User: My target is a sirtuin-type deacetylase domain protein from Pyrodictium: MAGEGYVLLLGAQSTVELLGLRGDPGEPLELYRAALRRGGGRLLERLRRGLESGAVRSIVYLGADGALSRLLSRGVVEVYGAVSRLRCPRCGRRWWIDEGERCPRCGGPGEPDYSETPRRRQLEEAIYELTTAEAVAVHGLGEPPPVLGSVLALAASRFTRVSSSSRHRPSSGAWGSRRRARPWRSS

My starting minibinder is: MSEGEAFIEKLSEALLDVFENDLEDIKRFLEKKSDFYSKFLSENYGKSLDELIKEVEKIAKERQ

Here is the predicted structure of the unmutated complex.
């Protein structure tokens, strides 16, 4: 079901900026640990409220730290998975790395539930969210990932019908900027 | 070309790009999302899922 609200497309830089952290997106496990120590913040709470109210339909996340999923608990599509989420190769159980070294179901070892190529199931959810969204807001994204290029181009073409304030798309590193639904012109 | 025809064409091209022209993968994906895409296409563009599938097949053939 295509929902109301907009979809947020967030690059790995957005975790640093959203949570007010010092950290390197190239060190995703350390970023995850820093996020857990910091906890929340005003911007994260605004995002959580947006997800709860439906103003934010979902988040498509291109970073691999897992912090947003951990702290928000729902609504985050992790295209590459997360280095901080472990998966048991024996039984498939998943858990967060700070919860323990061994599988809570079977005692097996954990492996990071992460891949450098887009995870098929998560890619499909991202495609669905981005192609059916009424609006997409982009933050923390320098260059479009090649795997989503045509999907993002499609999403961008739809914004001209519904953007309410600006067609400006924030450049990489900018947080707080977003496209909003544009009201239809009165005739 | 109508707005709905243009959207169907662009969506078909995007799906073929992301799924690397694998028509069977696209059909499986669309089957999993059939209720959602059918409702979305109908409500926003007056198009059917079958029309999308036919457009994907057409463009896939043209790319061969």
């Amino acid at each position: 079901m295509a929902g109301e609200g907009y979809v947020l497309l967030l690059g790995a830089q957005s975790t640093v900026e959203l949570l007010g952290l010092r950290g390197d997106p190239g060190e995703p496990l350390e970023l995850y640990r820093a996020a857990l120590r910091r906890g929340g913040g005003r911007l994260l709470e605004r995002l959580r409220r947006g997800l709860e109210s439906g103003a934010v339909r979902s988040i498509v996340y291109l970073g691999a730290d897992g912090a947003l999923s951990r702290l928000l608990s729902r609504g985050v599509v992790e295209v590459y998975g997360a280095v901080s989420r472990l998966r048991c190769p024996r039984c498939g159980r998943r858990w967060w790395i700070d919860e323990g070294e061994r599988c809570p179901r079977c005692g097996g070892p954990g492996e990071p539930d992460y891949s450098e190529t887009p995870r098929r199931r998560q890619l499909e959810e991202a495609i669905y969210e981005l192609t059916t969204a009424e609006a997409v807001a982009v933050h923390g994204l320098g260059e479009p990932p090649p795997v989503l290029g045509s999907v993002l181009a499609l999403a961008a073409s739809r914004f001209t019908r519904v953007s309410s304030s600006s067609r400006h798309r924030p450049s990489s590193g900018a947080w707080g900027s977003r496209r909003r639904a544009r009201p239809w012109r009165s005739s | 070309m109508s707005e709905g025809e243009a959207f169907i064409e662009k969506l078909s091209e995007a799906l073929l790009d992301v799924f690397e022209n694998d028509l069977e993968d696209i059909k499986r994906f669309l089957e999993k999302k059939s209720d959602f895409y059918s409702k979305f296409l109908s409500e926003n563009y007056g198009k059917s899922l079958d029309e999308l599938i036919k457009e994907v097949e057409k463009i896939a053939k043209e790319r061969q």

How does it sit?

Expert: The structures and outcomes here are all computed, not measured. Two binder helices lie against a mostly helical patch of the target. On the first, F7, K10, L11, A14 and D17 cover target T131, S150, V151, L154 and R158, while V18 and F19 meet target I127 and its neighbours. On the second, D25, K32 and K33 form salt bridges with target R120, E124 and E125, respectively, and a row of aromatic side chains runs from target I127 to R158.

User: Taking that as the reference, does the binder mutant D25Y+Y37V reduce affinity?

Expert: Yes, predicted affinity falls sharply, and no reliable pose emerges. D25Y removes the charge paired with target R120. Y37V removes a ring that rests on target Y128 and T132 and hydrogen-bonds to T131. Either loss could be responsible.

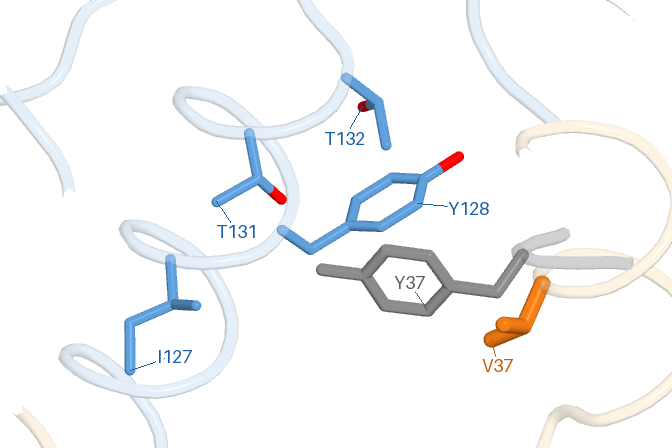
Y37V overlaid on the reference pose, with the old side chain gray, the new one orange, and target I127, Y128, T131 and T132 blue. Here and below, any dashes link polar atoms that lie close in one sampled model; the text counts only contacts that most of the models share.

User: Would K32R bind any differently?

Expert: Yes, more strongly in the prediction, so it becomes the reference. Arginine keeps lysine's salt bridge to target E124, and its broader charged group may suit the carboxylate better. Elsewhere, binder K10 loosens from target L154, so the contacts alone don't explain the gain.

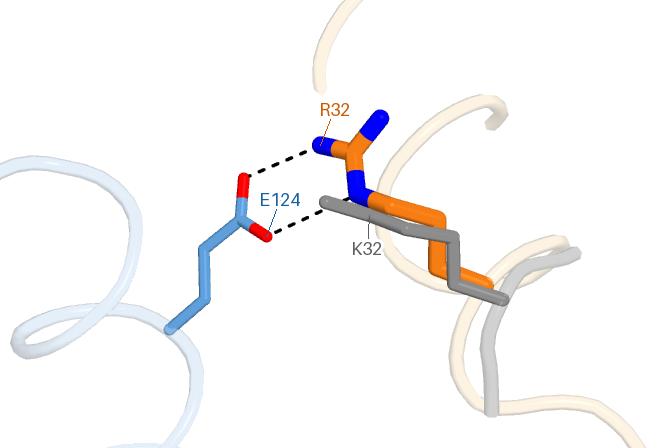
K32R beside target E124.

User: How would you categorise V18Y+K33F?

Expert: Strongly affinity-reducing, as modelled, with no dependable placement. In the reference, V18 lies against target I127 and V147, where tyrosine may be too large. K33 pairs with target E125 and leans on Y128. The two mutations' effects can't be separated here.

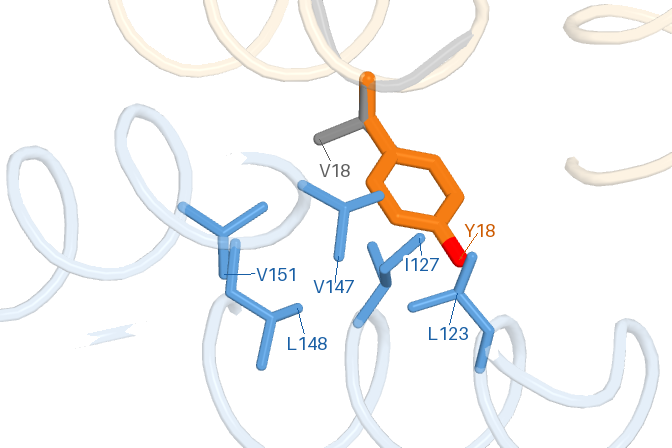
V18Y overlaid on the reference pose, near target I127, V147 and V151.

User: What is the effect of K33F alone?

Expert: Computed affinity decreases steeply, and the pose is again uncertain. This mutation could therefore account for the previous result by itself. Phenylalanine might still contact target Y128 but cannot pair with E125, which suggests the positive charge matters.

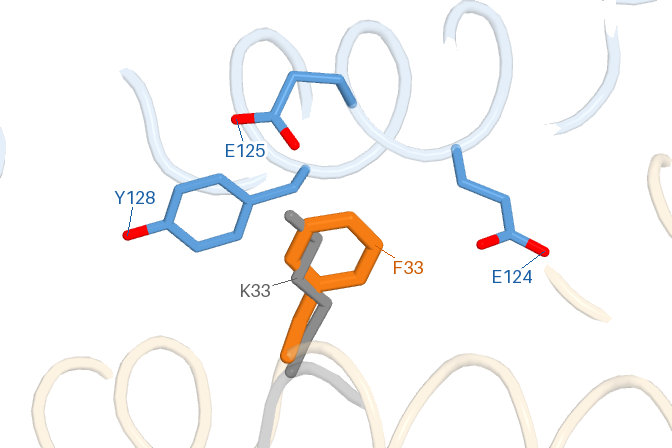
K33F overlaid on the reference pose, near target E124, E125 and Y128.

User: Is Y37A+N44E worth synthesizing for tighter binding?

Expert: No, it is predicted to bind far worse, without a settled pose. Alanine lacks both the ring that meets target Y128 and T132 and the hydroxyl that bonds to T131. N44 only grazes target R158, so Y37A is the likelier cause, though it isn't isolated.

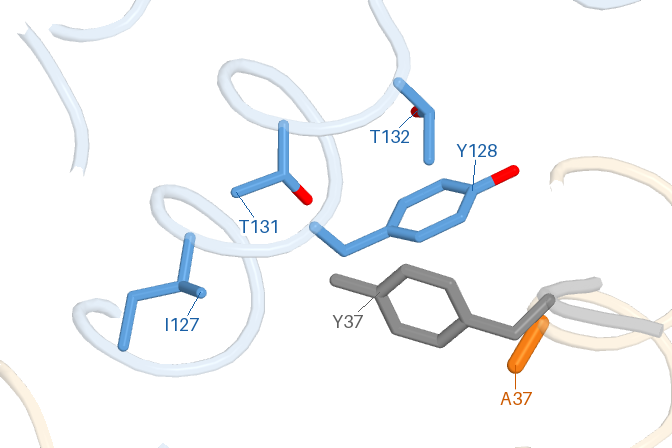
Y37A overlaid on the reference pose, near target Y128, T131 and T132.

User: Is K10R+V18S tolerated without loss of affinity?

Expert: Yes, and predicted affinity even improves, making this the reference, with K32R retained. Where K10 only brushed target L154 and S157, R10 packs against L154 and hydrogen-bonds to S157. S18 trades valine's nonpolar contacts with target I127 and V147 for a hydrogen bond to the V147 backbone. Binder F29 also picks up target Y128. Either mutation, or both, may supply the gain.

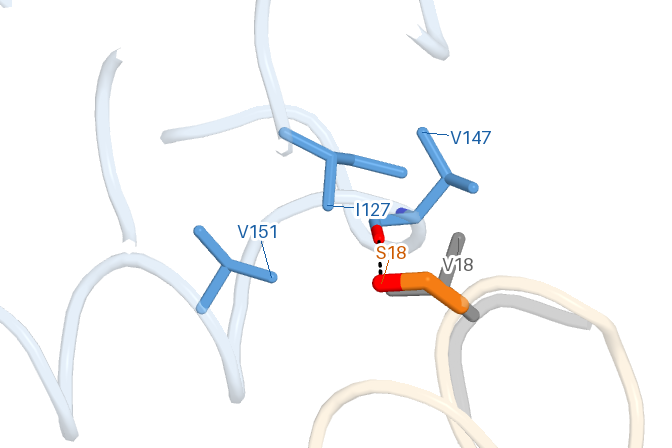
V18S among target I127, V147 and V151.

User: Does E24D+K33F reduce affinity?

Expert: Yes, greatly in the prediction, leaving no trustworthy pose. E24 has no lasting contact with the target, whereas K33F again removes the salt bridge to target E125 and is the probable cause.

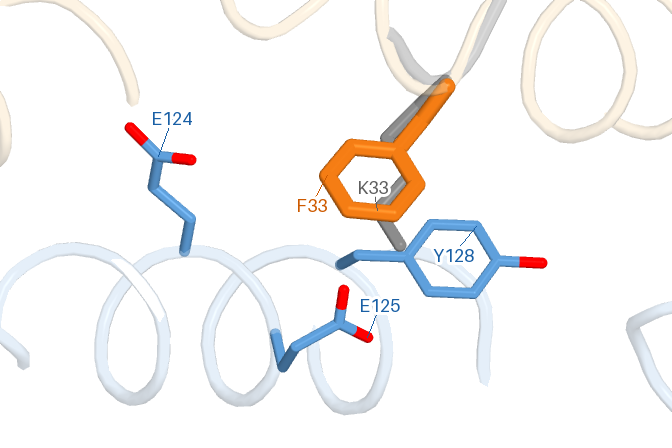
K33F overlaid on the reference pose, beside target E125 and Y128.

User: Would R10A+F29L bind differently from the reference?

Expert: Yes, it is expected to bind much more weakly, and its position is unresolved. Alanine is too short for R10's contacts with target L154 and S157. Leucine may fail to span target E124, I127 and Y128 as F29's ring does. Their shares of the loss are unknown.

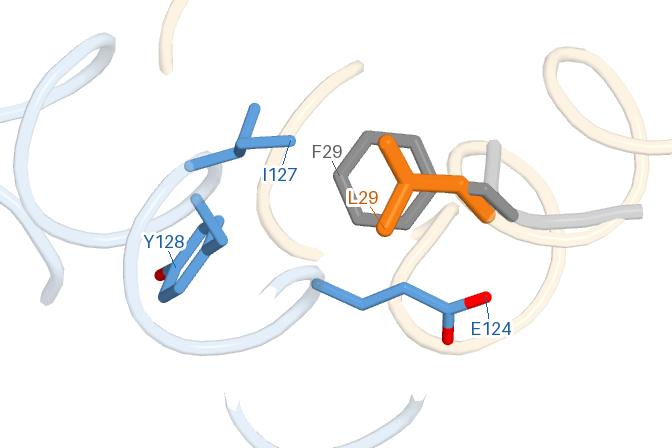
F29L overlaid on the reference pose, near target E124, I127 and Y128.

User: Which category does R10F fall into?

Expert: Affinity-reducing by a wide predicted margin, with no convincing pose. A rigid ring cannot copy arginine's hydrogen bond to target S157, even if it reaches L154. Since lysine also supports a bound pose, this site seems to favor a long, flexible, positive side chain.

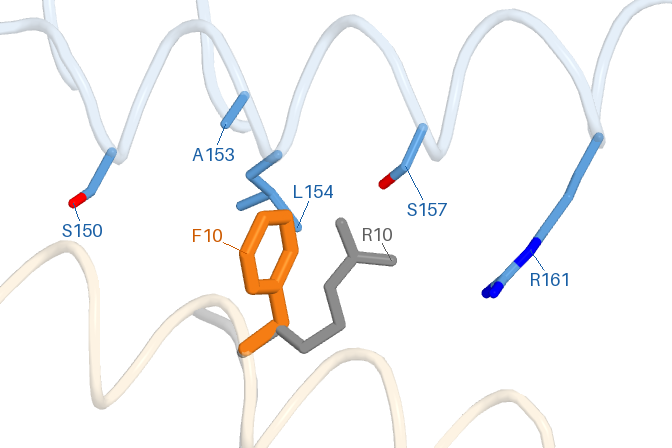
R10F overlaid on the reference pose, near target S150, L154 and S157.

User: Evaluate K33E+F40Q.

Expert: Modelled affinity drops heavily, and the binder can't be placed reliably. K33E would put a negative charge opposite target E125, likely turning attraction into repulsion. F40Q replaces the ring lying on target T132 and R158 with a polar amide. Both could contribute.

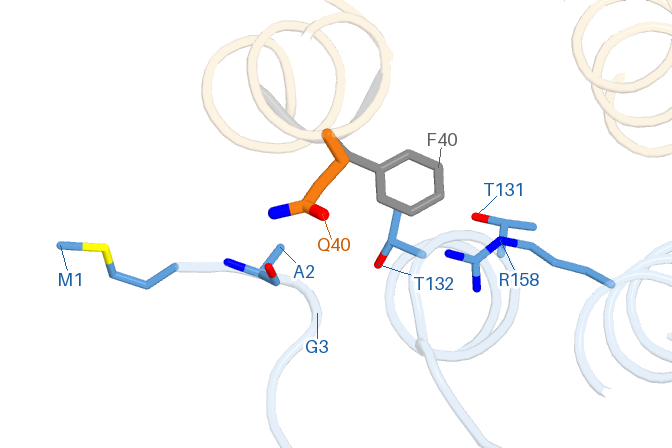
F40Q overlaid on the reference pose, near target M1, T132 and R158.

User: Is F40T worth making?

Expert: No, it is predicted to bind worse, though it keeps a pose. Threonine still touches target T132 but loses R158, and binder Y45 also loses its hydrogen bond to R158. The phenylalanine ring may hold that arginine in position for Y45.

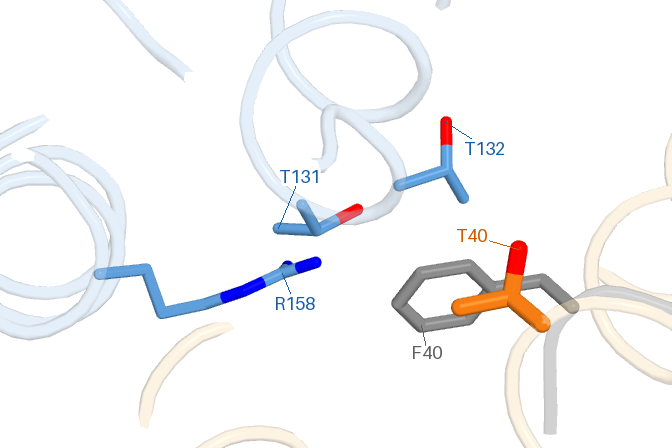
F40T near target T131, T132 and R158.

User: Is K33F tolerated in the current reference?

Expert: No, much of the predicted affinity is lost, along with any clear pose. R10 and S18 apparently cannot compensate for removing the lysine that engages target E125 and Y128.

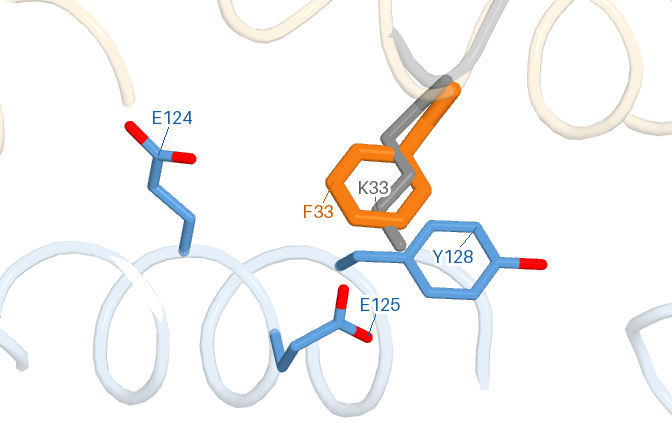
K33F overlaid on the reference pose, with target E124, E125 and Y128.

User: Does L15F+S18L reduce affinity?

Expert: Yes, computed affinity is far lower, with no credible pose. L15 makes only glancing contact with target I127, and S18 bonds to the target V147 backbone. Leucine cannot make that bond, but neither could the earlier valine, so crowding from one or both larger side chains may also matter.

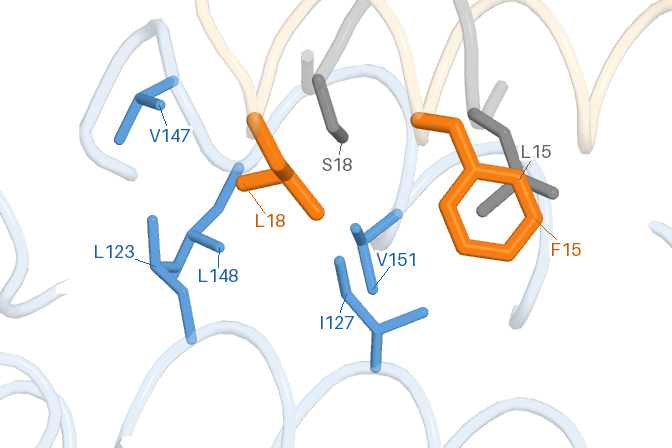
S18L and L15F near target L123, I127, V147 and V151.

User: Would E13Q change binding?

Expert: No, predicted binding is essentially the same, and the reference keeps E13. Neither glutamate nor glutamine makes a persistent target contact here, which probably explains why the charge matters so little.

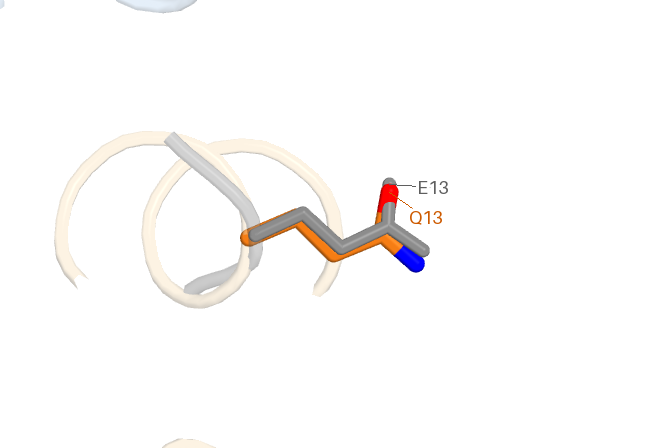
E13Q, with no target residue close enough to draw.

User: Categorise A14D.

Expert: Severely affinity-reducing in the prediction, with the pose left uncertain. A14's methyl group nestles against target S150 and V151. Aspartate probably crowds that spot and buries a charge without a partner.

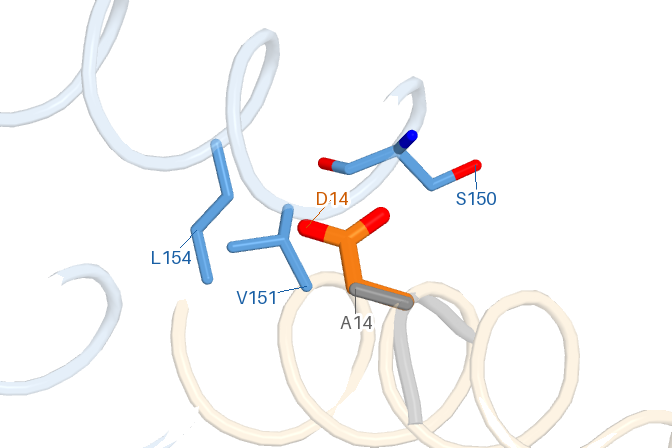
A14D overlaid on the reference pose, near target S150, V151 and L154.

User: What does L11M do to affinity?

Expert: Predicted affinity decreases. Leucine touches both target T131 and L154, while methionine keeps only L154. Both side chains are hydrophobic, so leucine's branched shape seems to be what fills this space.

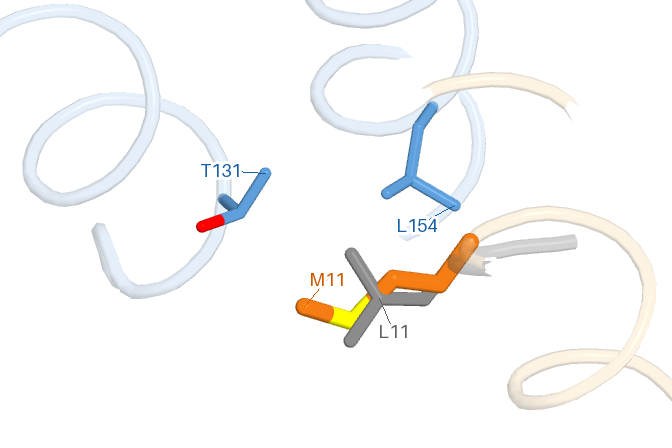
L11M near target T131 and L154.

User: Should I synthesize L15Q+F19L?

Expert: No, expected binding is much weaker, and no firm pose appears. F19 spreads over target R120, E124 and I127, which leucine may cover poorly. L15 hardly reaches target I127, but a polar glutamine could disturb the binder's own core. Neither mutation is isolated.

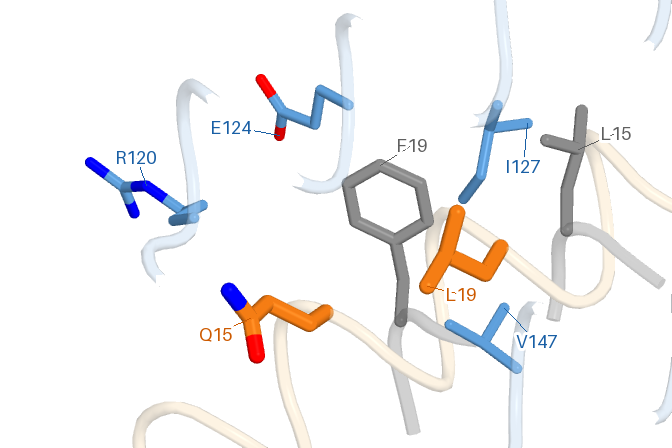
F19L and L15Q near target R120, E124, I127 and V147.

User: Is D17H+N44Y tolerated?

Expert: No, modelled affinity falls a long way, without a reliable pose. D17 sits against target S150 and hydrogen-bonds to it, an arrangement histidine may not reproduce. N44 has no stable target contact in this reference, making D17H the stronger suspect, although tyrosine's bulk could also interfere.

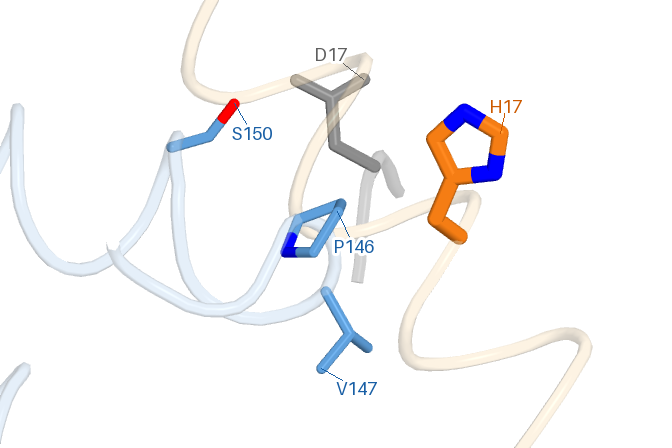
D17H overlaid on the reference pose, near target P146, V147 and S150.

User: Which design comes out best overall?

Expert: K10R+V18S+K32R, which has a confidently modelled interface and is predicted to bind far better than the start: MSEGEAFIERLSEALLDSFENDLEDIKRFLERKSDFYSKFLSENYGKSLDELIKEVEKIAKERQ

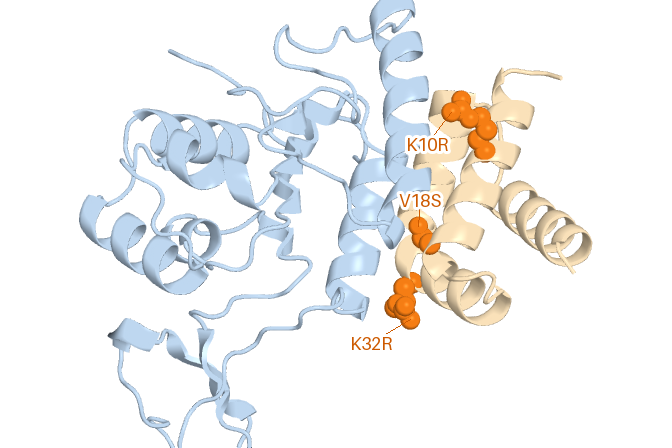
The final complex, with the target pale blue, the binder pale orange, and side chains that differ from the start as orange spheres.

User: What does this target want from a binder?

Expert: The predictions favor positive side chains facing its acidic pair: arginine at binder position 32 for target E124, and lysine at 33 for E125. On the first helix, they favor arginine at 10 for target L154 and S157, branched leucine at 11 for T131 and L154, and small alanine at 14 against S150 and V151. Serine at 18 reaches the target V147 backbone, though its benefit is seen only together with R10.

On the second helix, F40 appears to support the contacts with target R158. The rings of binder F19, F29 and Y37 and the polar contacts of D17 and D25 also look worth keeping, but that evidence comes only from double mutants. F7, F36 and Y45 contact the target and are untested.

The predictions argue against phenylalanine at 10 or 33, aspartate at 14, methionine at 11 and threonine at 40, and more tentatively against bulky side chains at 18.